Student: Which surface of the target does this 67-residue minibinder cover?

The target, a gammaproteobacterial diguanylate cyclase sequence: MLDIDHFKKINDTYGHLEGDRVLKKLGQLLISQSEKTDLVSRFVGEEFLIFRPNTNRDDMLLFCKKLHVLMADIVIGTISLKGSIGVSFFSERMTFDDVFTQADSALYNAKELGRNRTEIYSNN

The starting binder: MTKDEALEELVRRIEEIAPGDIIAIKIAYEIVLELNRLPDDADLDAVVEEFIRRFRRRLEEARRRRR

A model of the two together, with the target as the first chain:
Amino acid sequence: MLDIDHFKKINDTYGHLEGDRVLKKLGQLLISQSEKTDLVSRFVGEEFLIFRPNTNRDDMLLFCKKLHVLMADIVIGTISLKGSIGVSFFSERMTFDDVFTQADSALYNAKELGRNRTEIYSNN
Amino acid sequence: MTKDEALEELVRRIEEIAPGDIIAIKIAYEIVLELNRLPDDADLDAVVEEFIRRFRRRLEEARRRRR
């Protein structure tokens, strides 16, 4: 789960049209970096959900690191786009709600630890 | 077809039906778990069609409850 850092400030400073343009660019970036088996959804304003069924821990962490780098190439005035990412790894025993809640908790931790970072909930 | 090819086809069909929909991702998650449990000799062409039919039904039911 990904959330844009300080998105309200972007809208307040540059207007909602520029904020919408940022959301569109981020959505296009996420799709461009997705595998054919991935699903990307926008969730509640400036949050994005990425479901990667064909991955592992190491590849997921590399993906997140690449996203942080590529997001910084999206510039709004003098500001490079930054985001916080929360990751949960699903297992056969987990419901979608379990996985989603864990990713949201990890996202909260990423914001608490200083934003512009990835946090993983747990390894099982 | 292989399970990877079936998954690619499922995701492609789901994106055509409900692009970027969070409810669609929830349903897709459950379908992926079922696909992963199938035996290697399953008729994946038939399985894909059944999963898409179930996906459409569940998506409509979820949207009705929300509205």

Tutor: It covers a largely hydrophobic face formed by the target's strand residues Leu39, Ser41, Leu49 and Phe51, bordered by Thr37, Pro53, Phe90 and Phe96. The binder lays its first two helices and their connecting loop against it. All the structures and binding outcomes here are computed, not measured.

Student: Take K3R, V11F and G20W. Binder Lys3 has no steady contact, Val11 lies against target Thr37 and Leu39, and loop residue Gly20 hydrogen-bonds through its backbone to target Ser41. How does this mutant compare with the start?

Tutor: It is predicted to outperform it and becomes the running best. Phe11 adds target Asp38, Phe51 and Pro53. Trp20 keeps the backbone bond and reaches target Gly27, Ile31, Val40 and Phe48, while Arg3 makes no steady contact. The rings probably bury exposed hydrophobic surface, though their contributions cannot be separated.

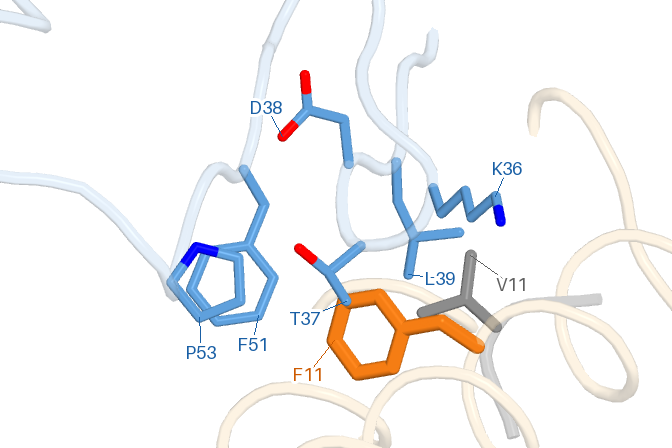
V11F near target Thr37, Leu39, Phe51 and Pro53, with the old side chain gray, the new one orange and target residues blue. In every panel, a dashed line is a polar contact in that particular model; some don't hold up in repeat predictions, and the text doesn't count them.

Student: In the binder, loop residue Asp21 grazes target Ser41, and Lys26 in helix 2 rests on target Phe96. Is D21N with K26L worth synthesizing for tighter binding?

Tutor: No, it is predicted to bind far worse, with no reliable pose. Lys26 forms a salt bridge with target Asp97 in the starting model, so its charge may matter, but that bridge is not evident in the running best.

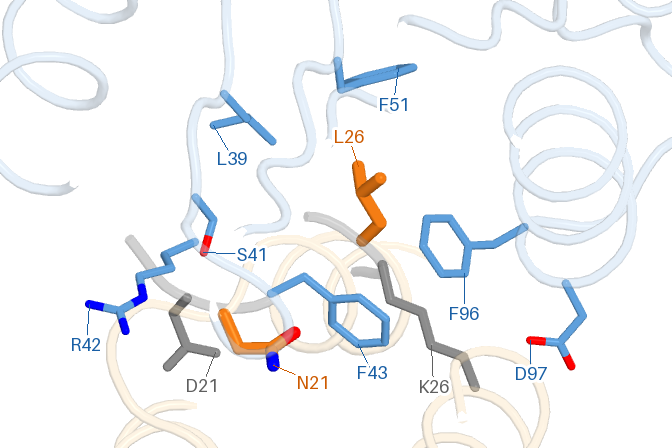
K26L and D21N near target Ser41, Phe96 and Asp97.

Student: K26D with Y29H changes that lysine and its helix neighbor Tyr29, which nestles among target Phe51, Phe90, Met94, Thr95, Phe96 and Val99 and hydrogen-bonds to the Met94 backbone. Stronger, weaker or no change?

Tutor: Much weaker, by prediction, with no trustworthy placement. Aspartate could repel target Asp97, and the smaller, more polar histidine may fill the pocket poorly.

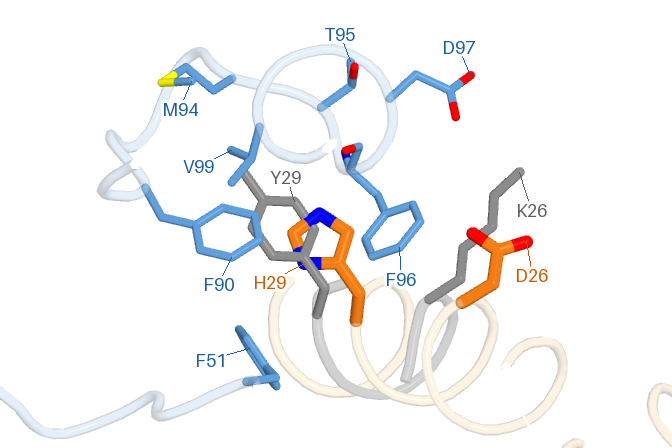
Y29H and K26D near target Phe51, Phe90, Phe96 and Asp97.

Student: Would D21S with K26F improve the binder, at those same contacts with target Ser41 and Phe96?

Tutor: Probably not; it is predicted to be worse. Ser21 and Phe26 keep those contacts. Binder Ile25 gains target Phe96, but Tyr29 loses its packing against target Met94. A ring may be a poor exchange for lysine's flexibility and charge, though losing Asp21 could also matter.

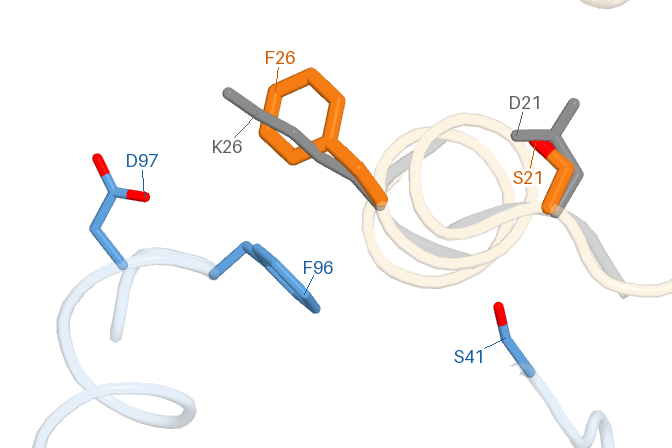
K26F and D21S near target Ser41, Phe96 and Asp97.

Student: D21K with Y29H alters the residue skimming target Ser41 and the pocket tyrosine. Does it bind more tightly than the running best?

Tutor: No, far less tightly in the prediction, and no dependable pose emerges. Both mutants containing His29 fare this way, which casts suspicion on it, although each carries another substitution.

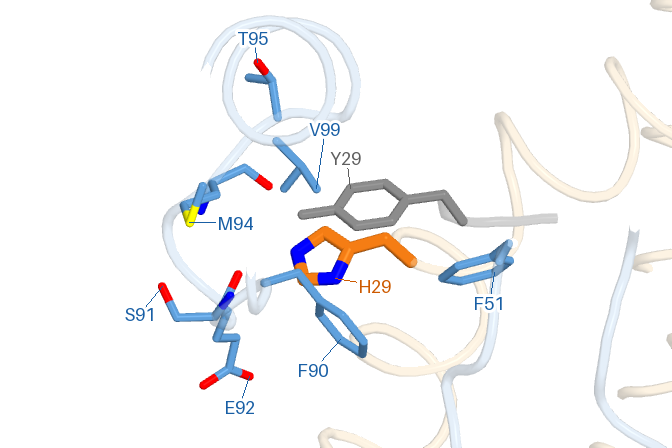
Y29H, laid onto the earlier design's pose, near target Phe51, Phe90 and Met94.

Student: In binder helix 2, Ile25 contacts target Leu39, Val40, Ser41, Leu49 and Phe51, while Ala28 just brushes Leu39 and Phe51. Is it correct that I25V with A28M outperforms the running best?

Tutor: Incorrect; it is predicted to underperform. Val25 gains target Phe96 but loses Val40 and Ser41. Met28 settles on target Leu39, and binder Ile14 loses its contact there. Valine may underfill its site, or methionine may crowd its neighbors.

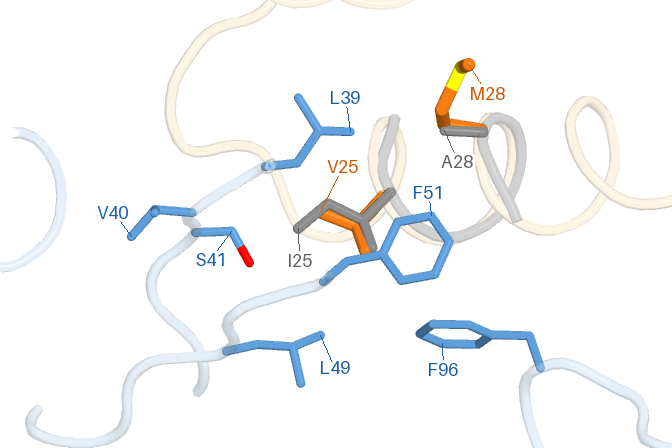
I25V and A28M near target Leu39, Val40, Ser41 and Phe51.

Student: How does W20G with Y29F compare? Binder Trp20 covers the target patch around Ile31 and Phe48, and Tyr29 bonds to the target's Met94 backbone.

Tutor: It is predicted to fall far short, without a credible pose. Glycine gives up the ring's packing, and phenylalanine lacks tyrosine's hydrogen-bonding hydroxyl. The starting design docks with Gly20, so the hydroxyl may well matter.

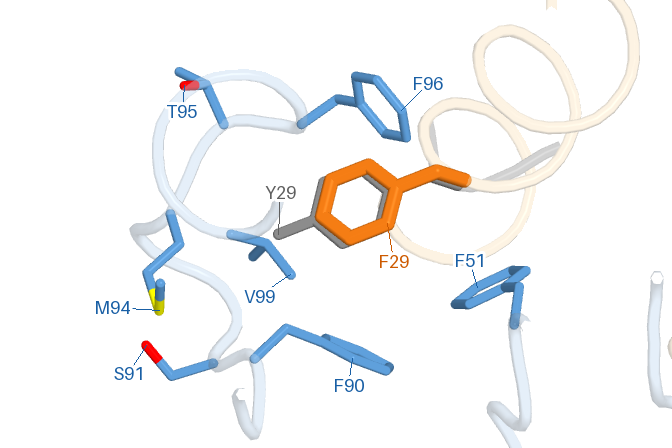
Y29F near target Phe51, Phe90, Met94 and Phe96.

Student: Is Y29W with L33V worth making? Besides the pocket tyrosine, it replaces binder Leu33, a turn further along, which touches target Phe90 and Glu92.

Tutor: No, binding is expected to be far worse, and the model cannot place it with confidence. Tryptophan may be too large for the pocket, while valine is shorter and less suited to a helix than leucine.

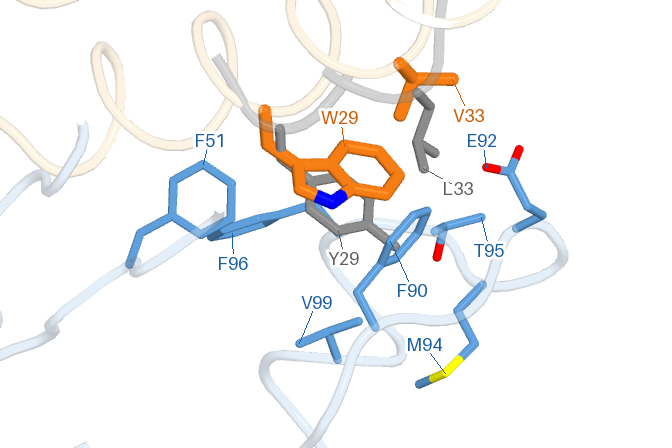
Y29W and L33V near target Phe51, Phe90, Glu92 and Met94.

Student: Binder Glu15 in helix 1 lies on target Leu39. Ile22, opening helix 2, touches target Phe43 and Leu49 and makes a backbone hydrogen bond to Ser41. Is E15F with I22P stronger, weaker or unchanged?

Tutor: A stronger predicted binder, and the new running best. Phe15 meets target Ile31 and Leu39, plausibly suiting them better than a charge does. Pro22 keeps only target Phe43. Binder Trp20 trades its Ser41 bond for a backbone-to-backbone bond with target Arg42, and binder Asp4 bonds to target Asn54. Proline often fits a helix start and may help set the loop's shape.

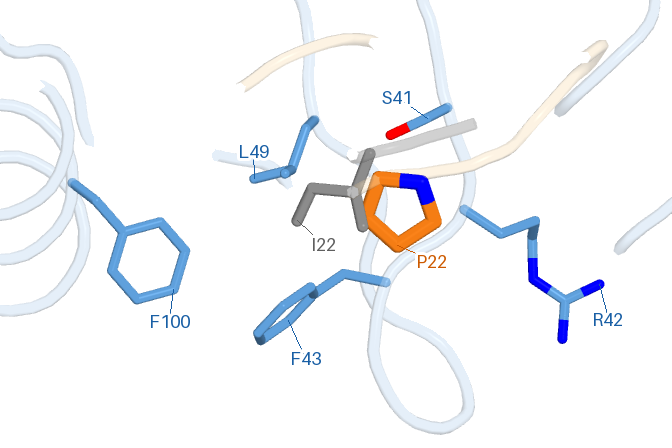
I22P near target Ser41, Arg42, Phe43 and Leu49.

Student: Would L7I with I31F help? Binder Leu7 in helix 1 touches target Thr37 and Pro53, and the binder's own Ile31 in helix 2 has no steady target contact.

Tutor: Probably, yes; it is predicted to bind better, and both substitutions carry forward. Ile7 keeps the same partners, Phe31 stays off the target, and binder Arg3 gains a hydrogen bond to target Asn54. The contacts explain little; packing within the binder may contribute.

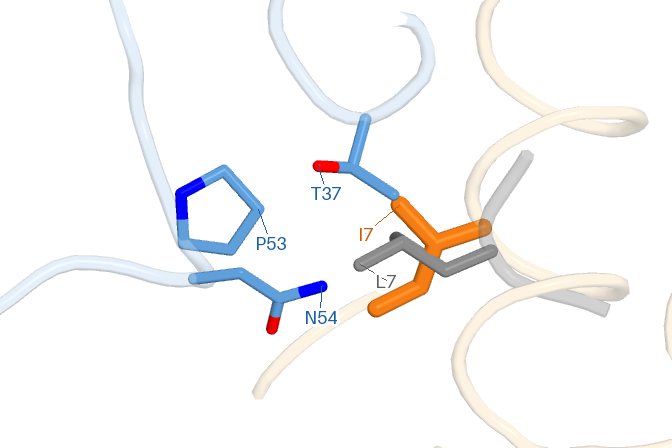
L7I near target Thr37, Pro53 and Asn54.

Student: Binder Ala24 in helix 2 grazes target Leu39, and Val47 in helix 3 makes no steady contact. Does A24T with V47L bind more tightly?

Tutor: Yes, more tightly by prediction, making it the running best. Thr24 only skims target Leu39 and Ser41, and Leu47 remains off the interface. Elsewhere, binder Asp4, Ala28 and Val32 gain packing on target Thr37, Phe51 and Phe90 respectively, so the helices may seat more snugly.

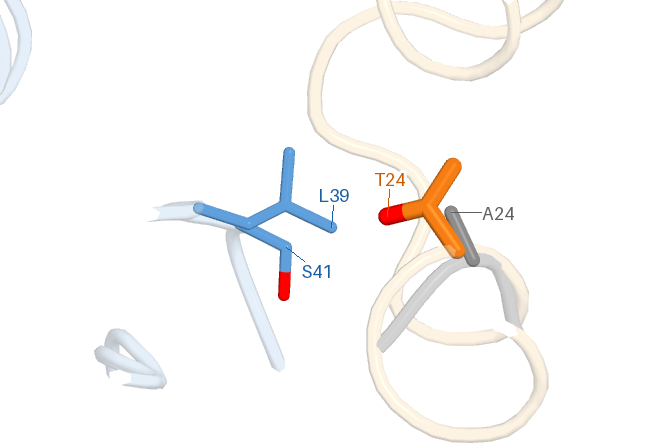
A24T near target Leu39 and Ser41.

Student: Binder Phe11 spans target Thr37 to Pro53 across Leu39 and Phe51, and Trp20 covers the patch around target Ile31 and Phe48. Is it correct that F11V with W20G outperforms the running best?

Tutor: Incorrect; it is predicted to underperform by a wide margin. Val11 retains only target Thr37 and Leu39, and Gly20 only the backbone bond to target Arg42. Binder Asp4, Ile7 and Ile25 also lose contacts. This supports the two rings, taken together, as anchors.

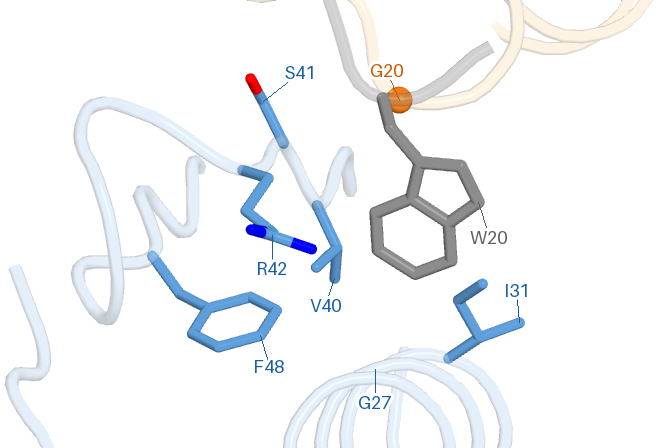
W20G near target Gly27, Ile31, Val40 and Phe48.

Student: How does I7M with K26R and A28L compare? Binder Ile7 touches target Thr37 and Pro53, Lys26 target Phe96, and Ala28 target Phe51.

Tutor: It falls far short in the prediction, with no reliable pose. Leucine may overcrowd position 28, as methionine might, but any of the three could be responsible. Keeping a positive charge at 26 does not rescue this combination.

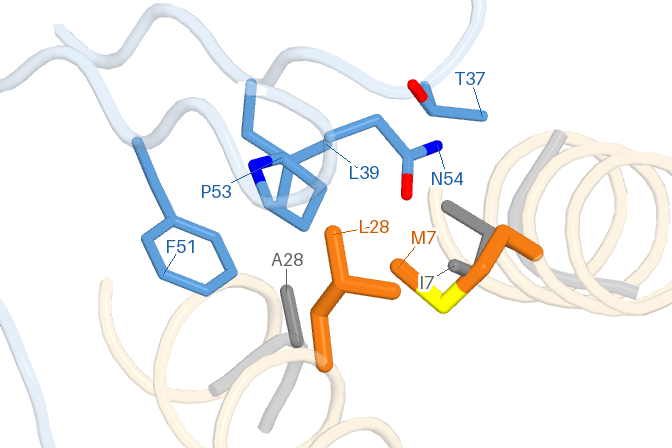
I7M and A28L near target Thr37, Leu39, Phe51 and Pro53.

Student: Binder Val48 and Glu61, in helix 3, have no steady target contacts. Is V48I with E61R worth synthesizing?

Tutor: Probably not; predicted binding is about unchanged, so the running best stays. Neither new side chain engages the target, which likely explains it.

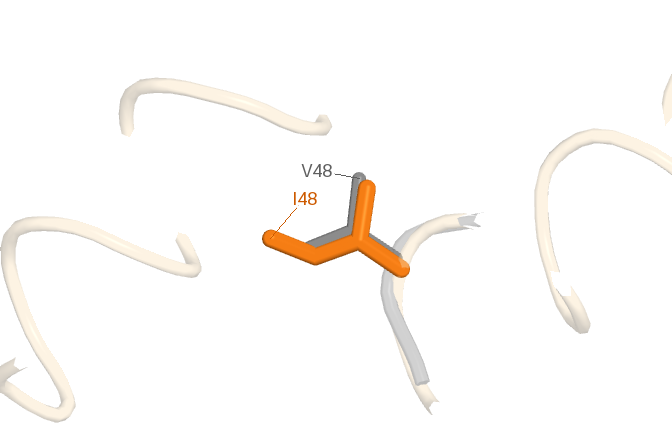
V48I, with no target residue close enough to be drawn.

Student: D4E, F11T and W20G replace both binder rings, on target Phe51 and Phe48 respectively, and Asp4, which touches target Thr37 and bonds to Asn54. Stronger, weaker or no change?

Tutor: A much weaker predicted binder. Glu4 keeps the Asn54 bond but loses Thr37, Thr11 touches only target Leu39, and Gly20 holds only the Arg42 backbone bond. Binder Arg3 and Ile7 lose contacts too. Again, hydrogen bonds seem unable to replace the lost packing.

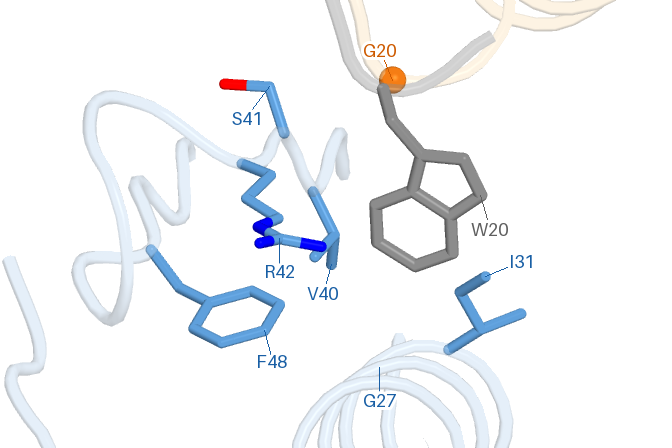
W20G near target Ile31, Val40, Arg42 and Phe48.

Student: Would A28D with L33F improve things? Binder Ala28 sits on target Phe51, and Leu33 on target Phe90.

Tutor: Probably not; it looks far worse in the prediction, with no convincing placement. Aspartate would put a charge against a hydrophobic surface, and phenylalanine might be too bulky at 33.

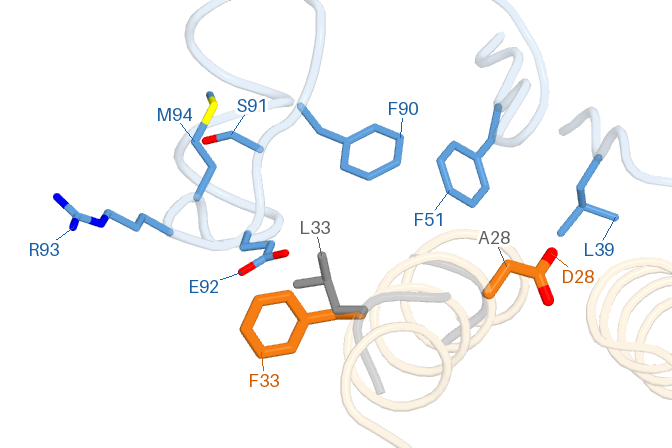
L33F and A28D, laid onto the earlier design's pose, near target Leu39, Phe51 and Phe90.

Student: Binder Phe15 now rests on target Leu39, and Ile25 on target Leu39, Val40, Ser41, Leu49, Phe51 and Phe96. Does F15Y with I25L bind more tightly?

Tutor: No, it is predicted to bind far less tightly. Tyr15 keeps Leu39, while Leu25 loses Val40. Binder Ile14 leaves target Leu39, and Trp20 loses its bond to target Arg42. Isoleucine's particular shape may matter, since the valine mutant also loses Val40, but the added hydroxyl at 15 could share the blame.

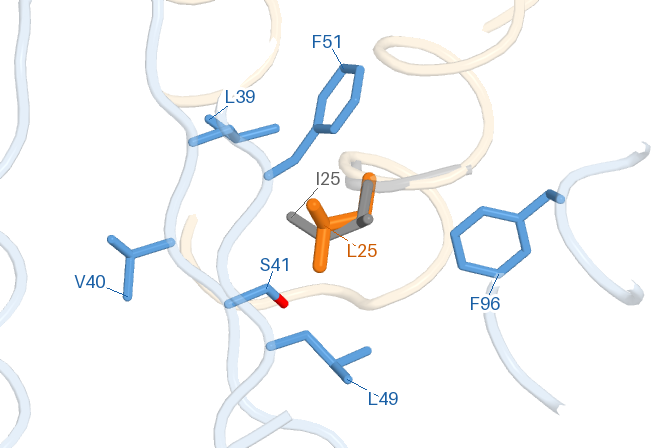
I25L near target Leu39, Val40, Leu49 and Phe51.

Student: Which design comes out best overall?

Tutor: The one carrying K3R, L7I, V11F, E15F, G20W, I22P, A24T, I31F and V47L. It is predicted to bind far better than the start, with a confidently modelled interface.

Its sequence: MTRDEAIEELFRRIFEIAPWDPITIKIAYEFVLELNRLPDDADLDALVEEFIRRFRRRLEEARRRRR

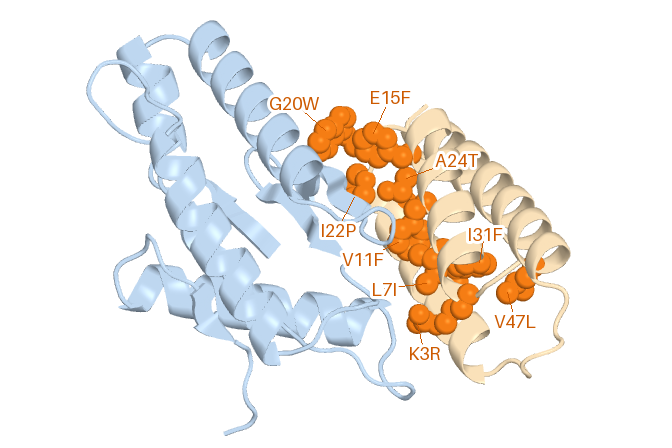
The final complex, with the target pale blue, the binder pale orange and side chains that differ from the start as orange spheres.

Student: What does this target want from a binder?

Tutor: The predictions favor broad hydrophobic coverage. On the binder, that means Phe11 over target Leu39, Phe51 and Pro53, Phe15 on target Leu39, and Trp20 by target Ile31 and Phe48, its backbone bonded to Arg42. Helix 2 supplies Pro22 against target Phe43, Ile25 on the central strands, and Tyr29 in the pocket by target Phe90 and Phe96, bonded to the Met94 backbone. Binder Lys26, a small Ala28 and Leu33 look worth keeping, with Arg3 and Asp4 making polar contacts to target Asn54.

They disfavor shrinking the rings at 11 and 20 together, replacing Tyr29, reshaping Ile25, and adding bulk or charge at 28. Every mutant combines substitutions, so each single-position preference remains an inference.